An arginine on a strand, with a histidine close by on either side, marked the site on the target, a biotin/lipoyl-containing protein from Achromobacter. The binder was an antibody Fv. Its residues are labelled HC (heavy chain) or LC (light chain) and numbered sequentially along each chain, while residues with no chain label belong to the target. All structures and outcomes were computed, and none was confirmed by experiment.

Target sequence: MDIEVVMPAIGAGTTQGKILQWLKQSGDAVKAGDILAEIETDKAVIELEALDSGVLHRIHVPAGDTEVPVGDVIATLLSEGGAAAEAASPPPAPAAVPADAPAAH

Starting antibody: VH: EVQLQQSGPELVKPGASVKMSCKASGYTFTSYQMHWNKQSHGKSLEWIGYILTNIGLTGYNHKFKGKATLTVDKSSSTAYMDVRTLTSEDSAVYYCGRTDPSGLDYWGQGTTLTVSS VL: DVLMTQTPLSLPVSLGDQASISCRSSQTLVSKNGLVLLEWYLQKPGQSPKLLIYKVSNRASGVPDRFSGSGSGTDFTLKISRVEAEDLGVYYCFQSLLDPYTFGGGTKLEIK

The predicted pose of the binder on its target:
């Protein structure tokens, strides 16, 4: 079950951002609340927080100077048995989640 | 320099199995997926499957489930494909390729498999 | 399975001509949030395939700007603005969005 991670919006008027750094790679376990990437917009640098648990399947945009429109898919996760999430959005206040590797099927 | 070096050509009899290799160099092996593709002579490519090289998780084209098995050896940065119960329809060139955000940006040179009585 | 149909099967051109290759999918190639994973590959005689275009319109590293990709939904196009001798070979489209991933049947670009 693929979950799409999108470039989040930060405040009114933000139309694109850059991925400064990926903190996870293909095959890494992801738990809800984990930080996936650092993102720079014209207004801020933010941390992209995972909303779901699973395995990072593929990164679709490399870190670097590439401008990425808000809402574009930047990565996909494999989740176990859940419905696909809607587009990943700017993080809510994160809750710390105890780390554990999800089972793959 | 990124390189994917595949094992040499194989001439095998029907009913046998073959295990071919794809050795990666010039990049961090466990950071990228490895994909395998089949090209029968004079025909298009068929996607076989992928393997997430850091954890060994695979996804297969349903046409190749039970026929092909993908594995990796992280210590040697080598991906493997085992093709079983060979028939003449398995004669093809087999390619490994790594995936990054840009698609299959590096391919091996291909392994020619000939299945002949 | 998604069928990828390329036209034409063979495309003879003179050097310097524009070439246009079509790829049509049997299903719409767009994800819930707009991801389209449509790629173009060139296989020169005796060689492995080489990535030209990814995500419909992005040129891979080292690919000349005479190559361009476009399209959406089920219809995708690769254009070569001025064909050079080194462009000879078979062009394949490839979708990696819907399982199983599938290639088109190929379009042979012939210089004459």
């Amino acid at each position: 079950m693929d979950i799409e991670v999108v470039m989040p919006a930060i405040g009114a008027g933000t139309t694109q951002g850059k991925i400064l750094q990926w903190l996870k790679q293909s095959g890494d376990a992801v738990k809800a609340g984990d930080i996936l990437a650092e993102i720079e917009t014209d207004k801020a640098v933010i941390e992209l927080e995972a909303l779901d648990s699973g395995v990072l399947h593929r990164i679709h945009v490399p870190a670097g100077d590439t401008e990425v429109p808000v809402g574009d898919v930047i990565a996909t996760l494999l989740s176990e048995g859940g419905a696909a999430a809607e587009a990943a959005s700017p993080p809510p206040a994160p809750a710390a989640v105890p780390a554990d590797a999800p089972a793959a099927h | 320099e990124v390189q994917l070096q595949q094992s040499g050509p194989e001439l095998v009899k029907p009913g046998a199995s073959v295990k071919m290799s794809c050795k990666a160099s010039g990049y961090t092996f466990t950071s990228y997926q490895m994909h395998w593709n089949k090209q029968s002579h004079g025909k298009s490519l068929e996607w076989i499957g992928y393997i997430l090289t850091n954890i060994g998780l695979t996804g297969y084209n349903h046409k190749f489930k039970g026929k092909a098995t993908l594995t990796v050896d992280k210590s040697s940065s080598t991906a493997y494909m085992d093709v079983r119960t060979l028939t003449s329809e398995d004669s093809a060139v087999y390619y490994c390729g790594r995936t990054d955000p840009s698609g299959l940006d590096y391919w091996g040179q291909g392994t020619t498999l000939t299945v002949s009585s | 399975d998604v069928l990828m149909t390329q036209t034409p099967l063979s495309l003879p051109v003179s050097l310097g001509d524009q070439a246009s290759i079509s790829c049509r999918s049997s299903q719409t190639l767009v994800s819930k949030n707009g991801l389209v994973l449509l790629e173009w590959y060139l296989q020169k005689p005796g060689q492995s395939p080489k990535l030209l275009i990814y995500k419909v319109s992005n040129r891979a590293s080292g690919v000349p700007d005479r190559f361009s990709g476009s399209g959406s939904g089920t219809d995708f196009t690769l254009k070569i603005s001025r064909v050079e001798a080194e462009d000879l070979g078979v062009y394949y489209c490839f979708q990696s969005l819907l399982d199983p991933y599938t290639f088109g049947g190929g379009t042979k670009l012939e210089i004459k």

In the starting model, that arginine, R58, lay against HC T99 and formed a salt bridge with LC E39. The first two heavy-chain loops covered Q25 through D28 and H57, the third rested on I59, H60 and P62, and the first light-chain loop reached E4, V6, H60 and V73. Each design was made from the best one so far, the baseline, and compared with it.

What HC N54D, LC K32R and LC L35D produced together was far weaker predicted binding. HC N54 had hydrogen-bonded to D28 and the S26 backbone, LC L35 had rested on H60 and V73, and LC K32 had only grazed E4. The variant could not be placed reliably. An acid beside D28 could repel it, and another in place of leucine would give up nonpolar packing, but no swap was tested alone.

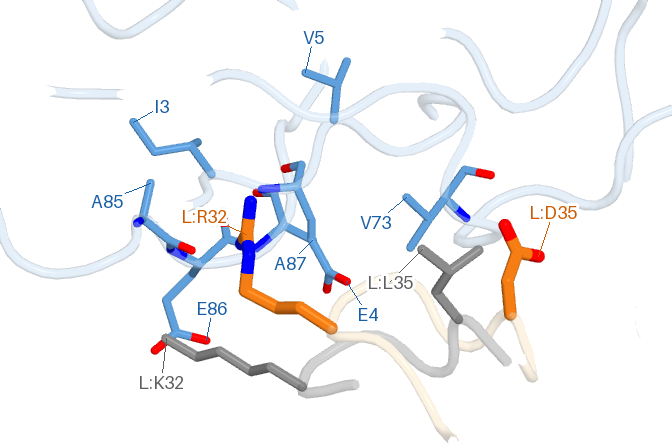
LC K32R and LC L35D near target E4 and V73, with old side chains in gray, new ones in orange and target residues in blue. Here and below, any dashes link polar atoms that lie close in one sampled model; the text goes by what most predictions agree on, which may be fewer bonds.

In the HC D100V variant, the modelled interaction was greatly weakened, leaving no dependable pose. The aspartate had only brushed R58 and I59, so its contacts did not explain the loss. It may have helped shape the third heavy-chain loop.

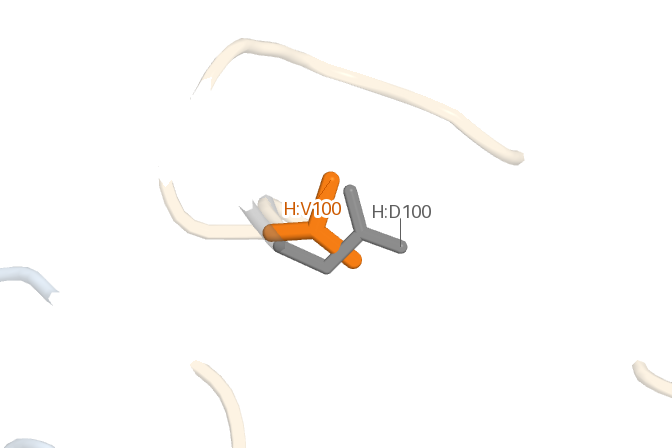
HC D100V, with no target residue near enough to be drawn.

For HC P101M, the predicted effect on binding was strongly unfavorable. The proline had sat against I59, H60 and P62, whereas the methionine variant had no trustworthy placement. Proline offers a compact surface and restricts the backbone, and a long, flexible side chain probably replaced neither property.

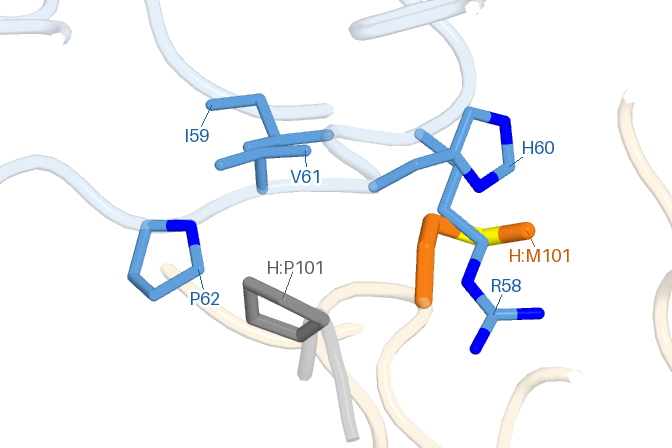
HC P101M beside target R58 through P62.

What HC L52F, HC T58A and LC N33K produced was tighter predicted binding, and all three entered the baseline. HC L52 had touched only G27, but in the shifted pose the phenylalanine spread over S26, G27, V55, H57 and L78. Glycine leaves the backbone exposed, which plausibly suited a flat ring. LC K33 kept the backbone hydrogen bond to E4 and the contact with V6, and now also leaned on E4. HC position 58 made no steady contact either way. Nearby, HC Q33 traded a hydrogen bond to the H57 side chain for one to S26. The ring was the most visible gain, though its share was not isolated.

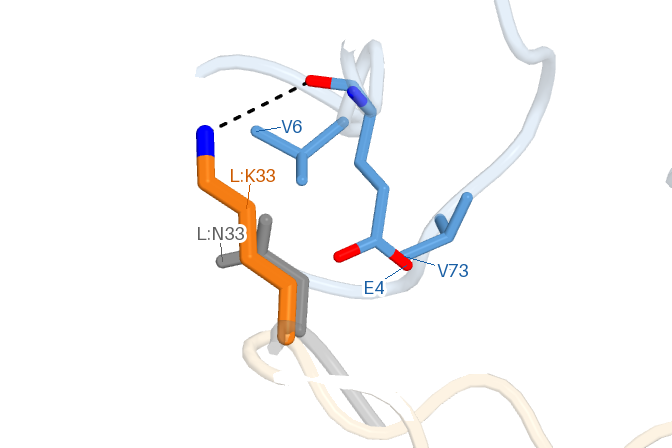
LC N33K with target E4, V6 and V73.

In the variant carrying HC F52I, HC G56K and LC K33R, the computed interaction was much weakened. Isoleucine merely skimmed the patch that the ring had covered. LC R33 still engaged E4 and V6, and HC K56, like the glycine before it, found no steady partner. Lost ring packing was therefore the likeliest cause.

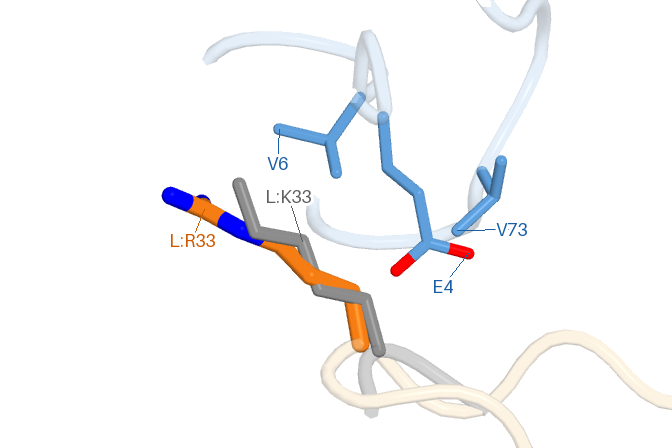
LC K33R with target E4, V6 and V73.

The combination of HC L57T, HC A58S and LC L35Y was predicted to be highly unfavorable for binding, and its placement was uncertain. Of the replaced residues, only LC L35 had steadily touched the target. Tyrosine may have fitted poorly against H60 and V73, although the heavy-chain swaps could have disturbed their own loop.

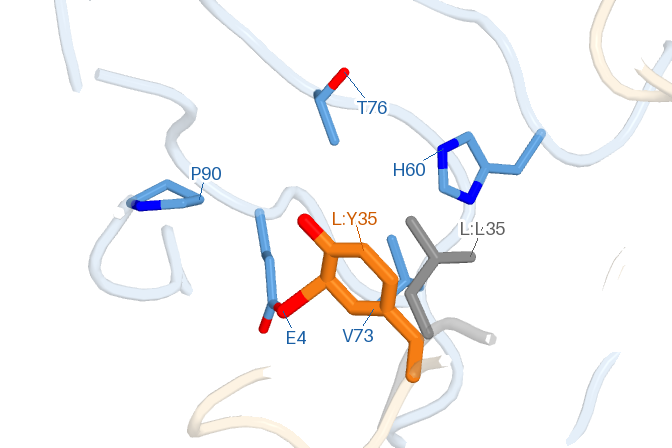
LC L35Y near target E4, H60 and V73.

What LC D99T produced was essentially unaltered predicted binding, so the baseline stayed. Neither side chain held on to the target. The pose moved and brought HC L57 against A87, with no evident benefit.

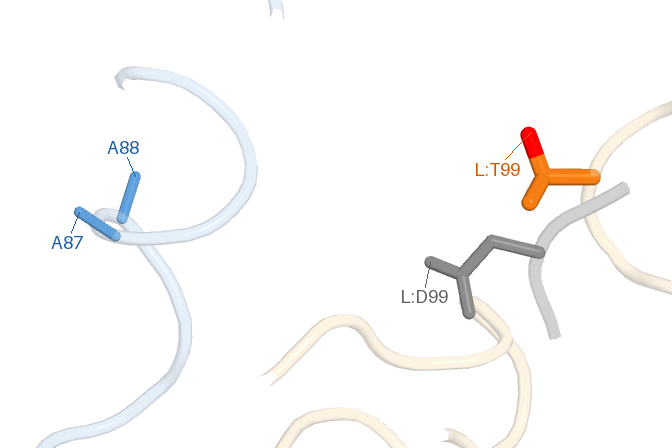
LC D99T with target A87 and A88.

In the LC S96Y variant, the modelled interaction was weakened. The serine side chain had hydrogen-bonded to R58. In a shifted pose, tyrosine lay against the arginine and bonded to it through the antibody backbone instead, an exchange that apparently did not pay in this setting.

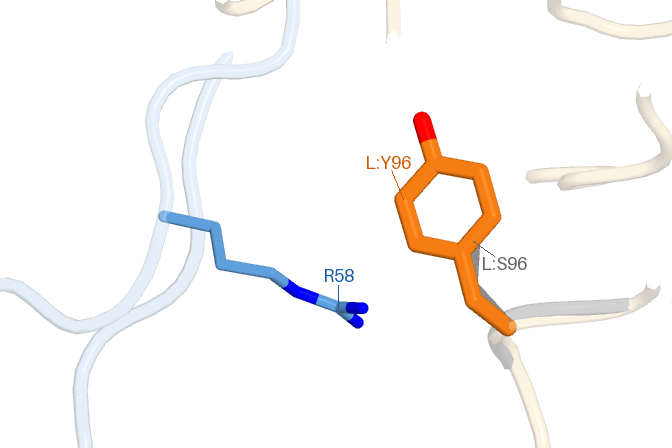
LC S96Y beside target R58.

For LC S31K, the computed effect on binding was strongly unfavorable. Lysine near a glutamate might suggest a salt bridge, yet it scarcely reached E4, to which serine had hydrogen-bonded. LC K32 moved against E4, while LC K33 lost its backbone bond and packing there and met G71. The small hydroxyl seemed to hold this loop in register, which an added charge could not do.

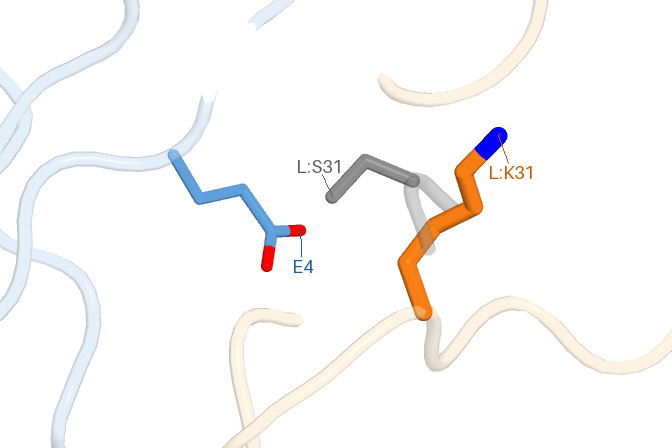
LC S31K beside target E4.

What HC D105N and LC L98H produced was tighter predicted binding, and both were carried forward. Neither position touched the target steadily, before or after. The pose adjusted, however, so that HC P101 met V61, LC K55 leaned on H60, and LC S96 added a backbone hydrogen bond to R58. The benefit was presumably indirect and could not be assigned to either swap.

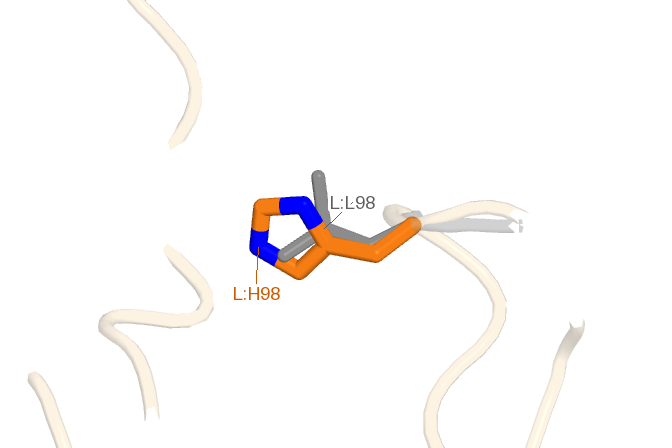
LC L98H, with no target residue within drawing distance.

In the HC T99L variant, the modelled interaction was strengthened, and this became the baseline. The threonine had by then lost its steady contact with R58, and leucine restored packing there, although HC P101 slipped off V61. Arginine has a hydrocarbon stem and a flat head, either of which a longer nonpolar side chain could plausibly cover.

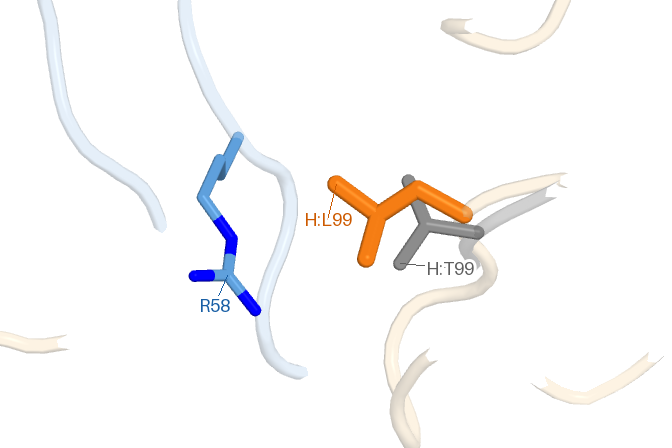
HC T99L beside target R58.

The pairing of HC F52Y and LC L35F was predicted to be unfavorable for binding. Tyrosine gained a hydrogen bond to H57 but let go of L78, while LC F35 kept the leucine's partners, H60 and V73. The shifted pose added bonds from HC Q33 and LC Y101 to H57 and a salt bridge from HC K65 to E86. It also parted HC S31 from Q25 and removed the packing of LC K33 on V6 and LC K55 on H60. The new polar contacts apparently did not repay these losses.

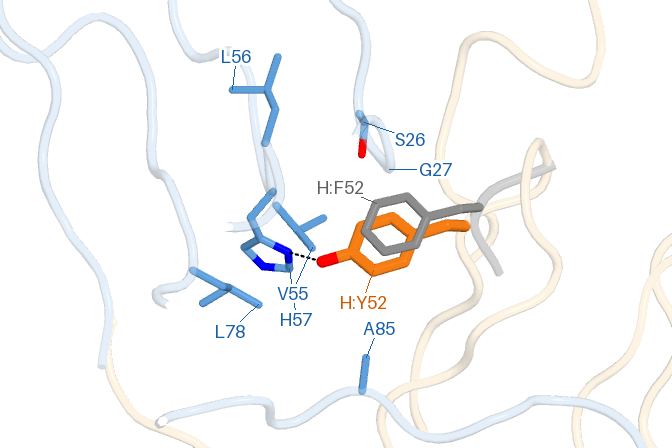
HC F52Y among target S26, G27, V55, H57 and L78.

What LC S96F produced was about the same predicted binding, and serine was retained. Phenylalanine kept the backbone bond to R58 and replaced the side-chain bond with packing. Bulk alone thus could not explain the earlier tyrosine result, which might have reflected its hydroxyl or the different baseline.

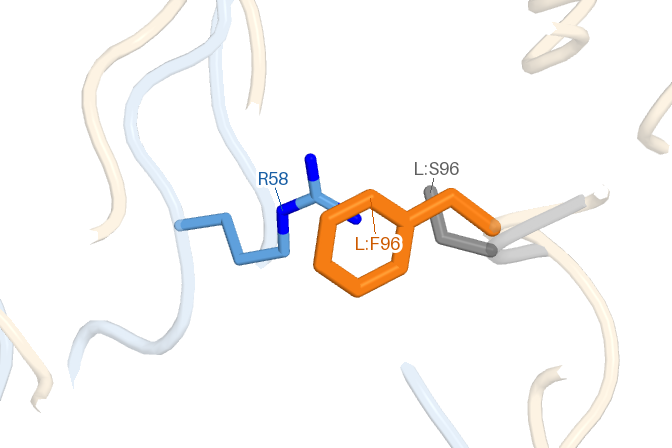
LC S96F beside target R58.

In the variant with HC F52N, LC K33L and LC L35E, the computed interaction was greatly weakened, and no reliable pose emerged. The swaps removed the ring over G27, the lysine against E4 and V6, and the leucine on H60 and V73. Putting polar groups at two packing positions was a plausible cause.

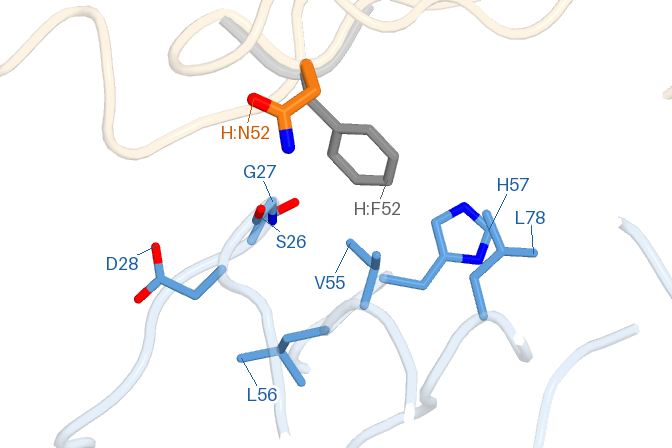
HC F52N with target S26, G27, V55, H57 and L78.

For HC Y50S, HC F52E and HC N54L together, the predicted effect was severely unfavorable, again without a credible placement. Both rings that had lain against H57 were gone, as was the amide that bonded to D28. The new glutamate may also have been repelled by that aspartate.

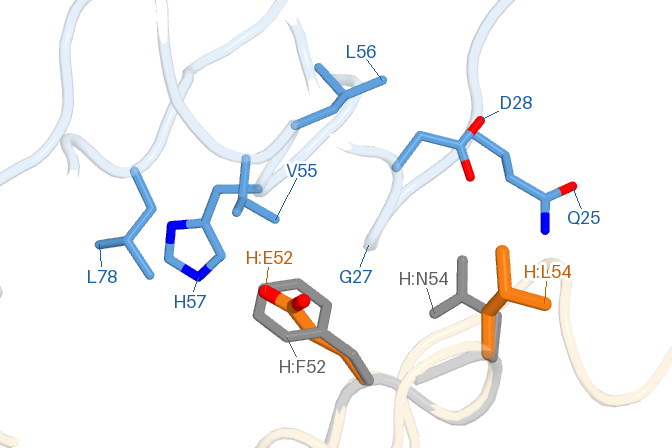
HC F52E and HC N54L near target G27, D28, V55 and H57.

What the reversion LC K33N produced was practically unaltered predicted binding, so lysine stayed. Asparagine kept the backbone bond to E4 and the contact with V6, and hydrogen-bonded to E4 where lysine had packed. This suggested that the earlier gain from HC L52F, HC T58A and LC N33K owed little to the lysine.

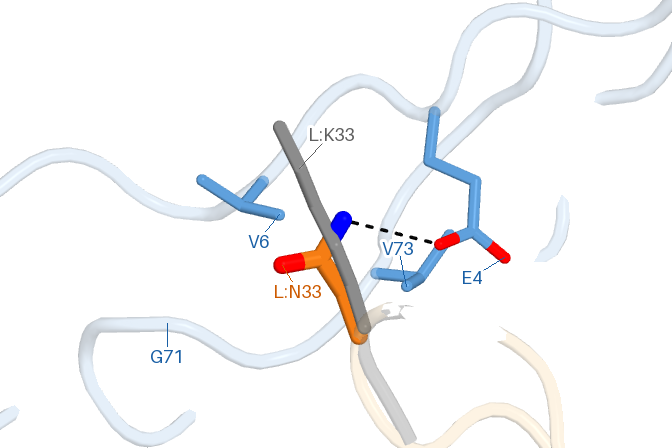
LC K33N with target E4, V6, G71 and V73.

The best design overall carried HC L52F, HC T58A, HC T99L, HC D105N, LC N33K and LC L98H. It was predicted to bind far better than the start, with a confidently modelled interface.

Final antibody: VH: EVQLQQSGPELVKPGASVKMSCKASGYTFTSYQMHWNKQSHGKSLEWIGYIFTNIGLAGYNHKFKGKATLTVDKSSSTAYMDVRTLTSEDSAVYYCGRLDPSGLNYWGQGTTLTVSS VL: DVLMTQTPLSLPVSLGDQASISCRSSQTLVSKKGLVLLEWYLQKPGQSPKLLIYKVSNRASGVPDRFSGSGSGTDFTLKISRVEAEDLGVYYCFQSLHDPYTFGGGTKLEIK

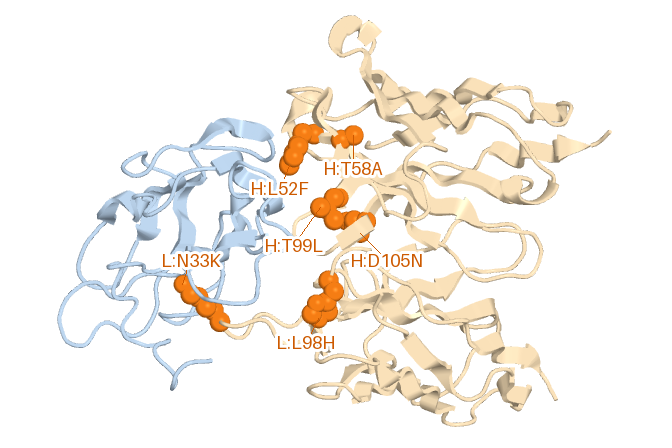
The whole final complex, with the target in pale blue, the antibody in pale orange and side chains that differ from the start as orange spheres.

Against this target, the predictions favored phenylalanine at HC 52 over the patch around G27 and H57, leucine at HC 99 against R58, and proline at HC 101 on I59, H60 and P62, with aspartate retained at HC 100. On the light chain they favored a small hydrogen-bonding serine at LC 31 facing E4, while accepting lysine or asparagine at LC 33 and serine or phenylalanine at LC 96. HC N105 and LC H98 helped as a pair, without steady contacts of their own. Tyrosine at HC 50, asparagine at HC 54 and leucine at LC 35 looked worth keeping, though they were only changed in combination. The predictions disfavored lysine at LC 31, tyrosine at LC 96, and designs that replaced the HC 52 phenylalanine or placed acids beside D28 or against H60 and V73.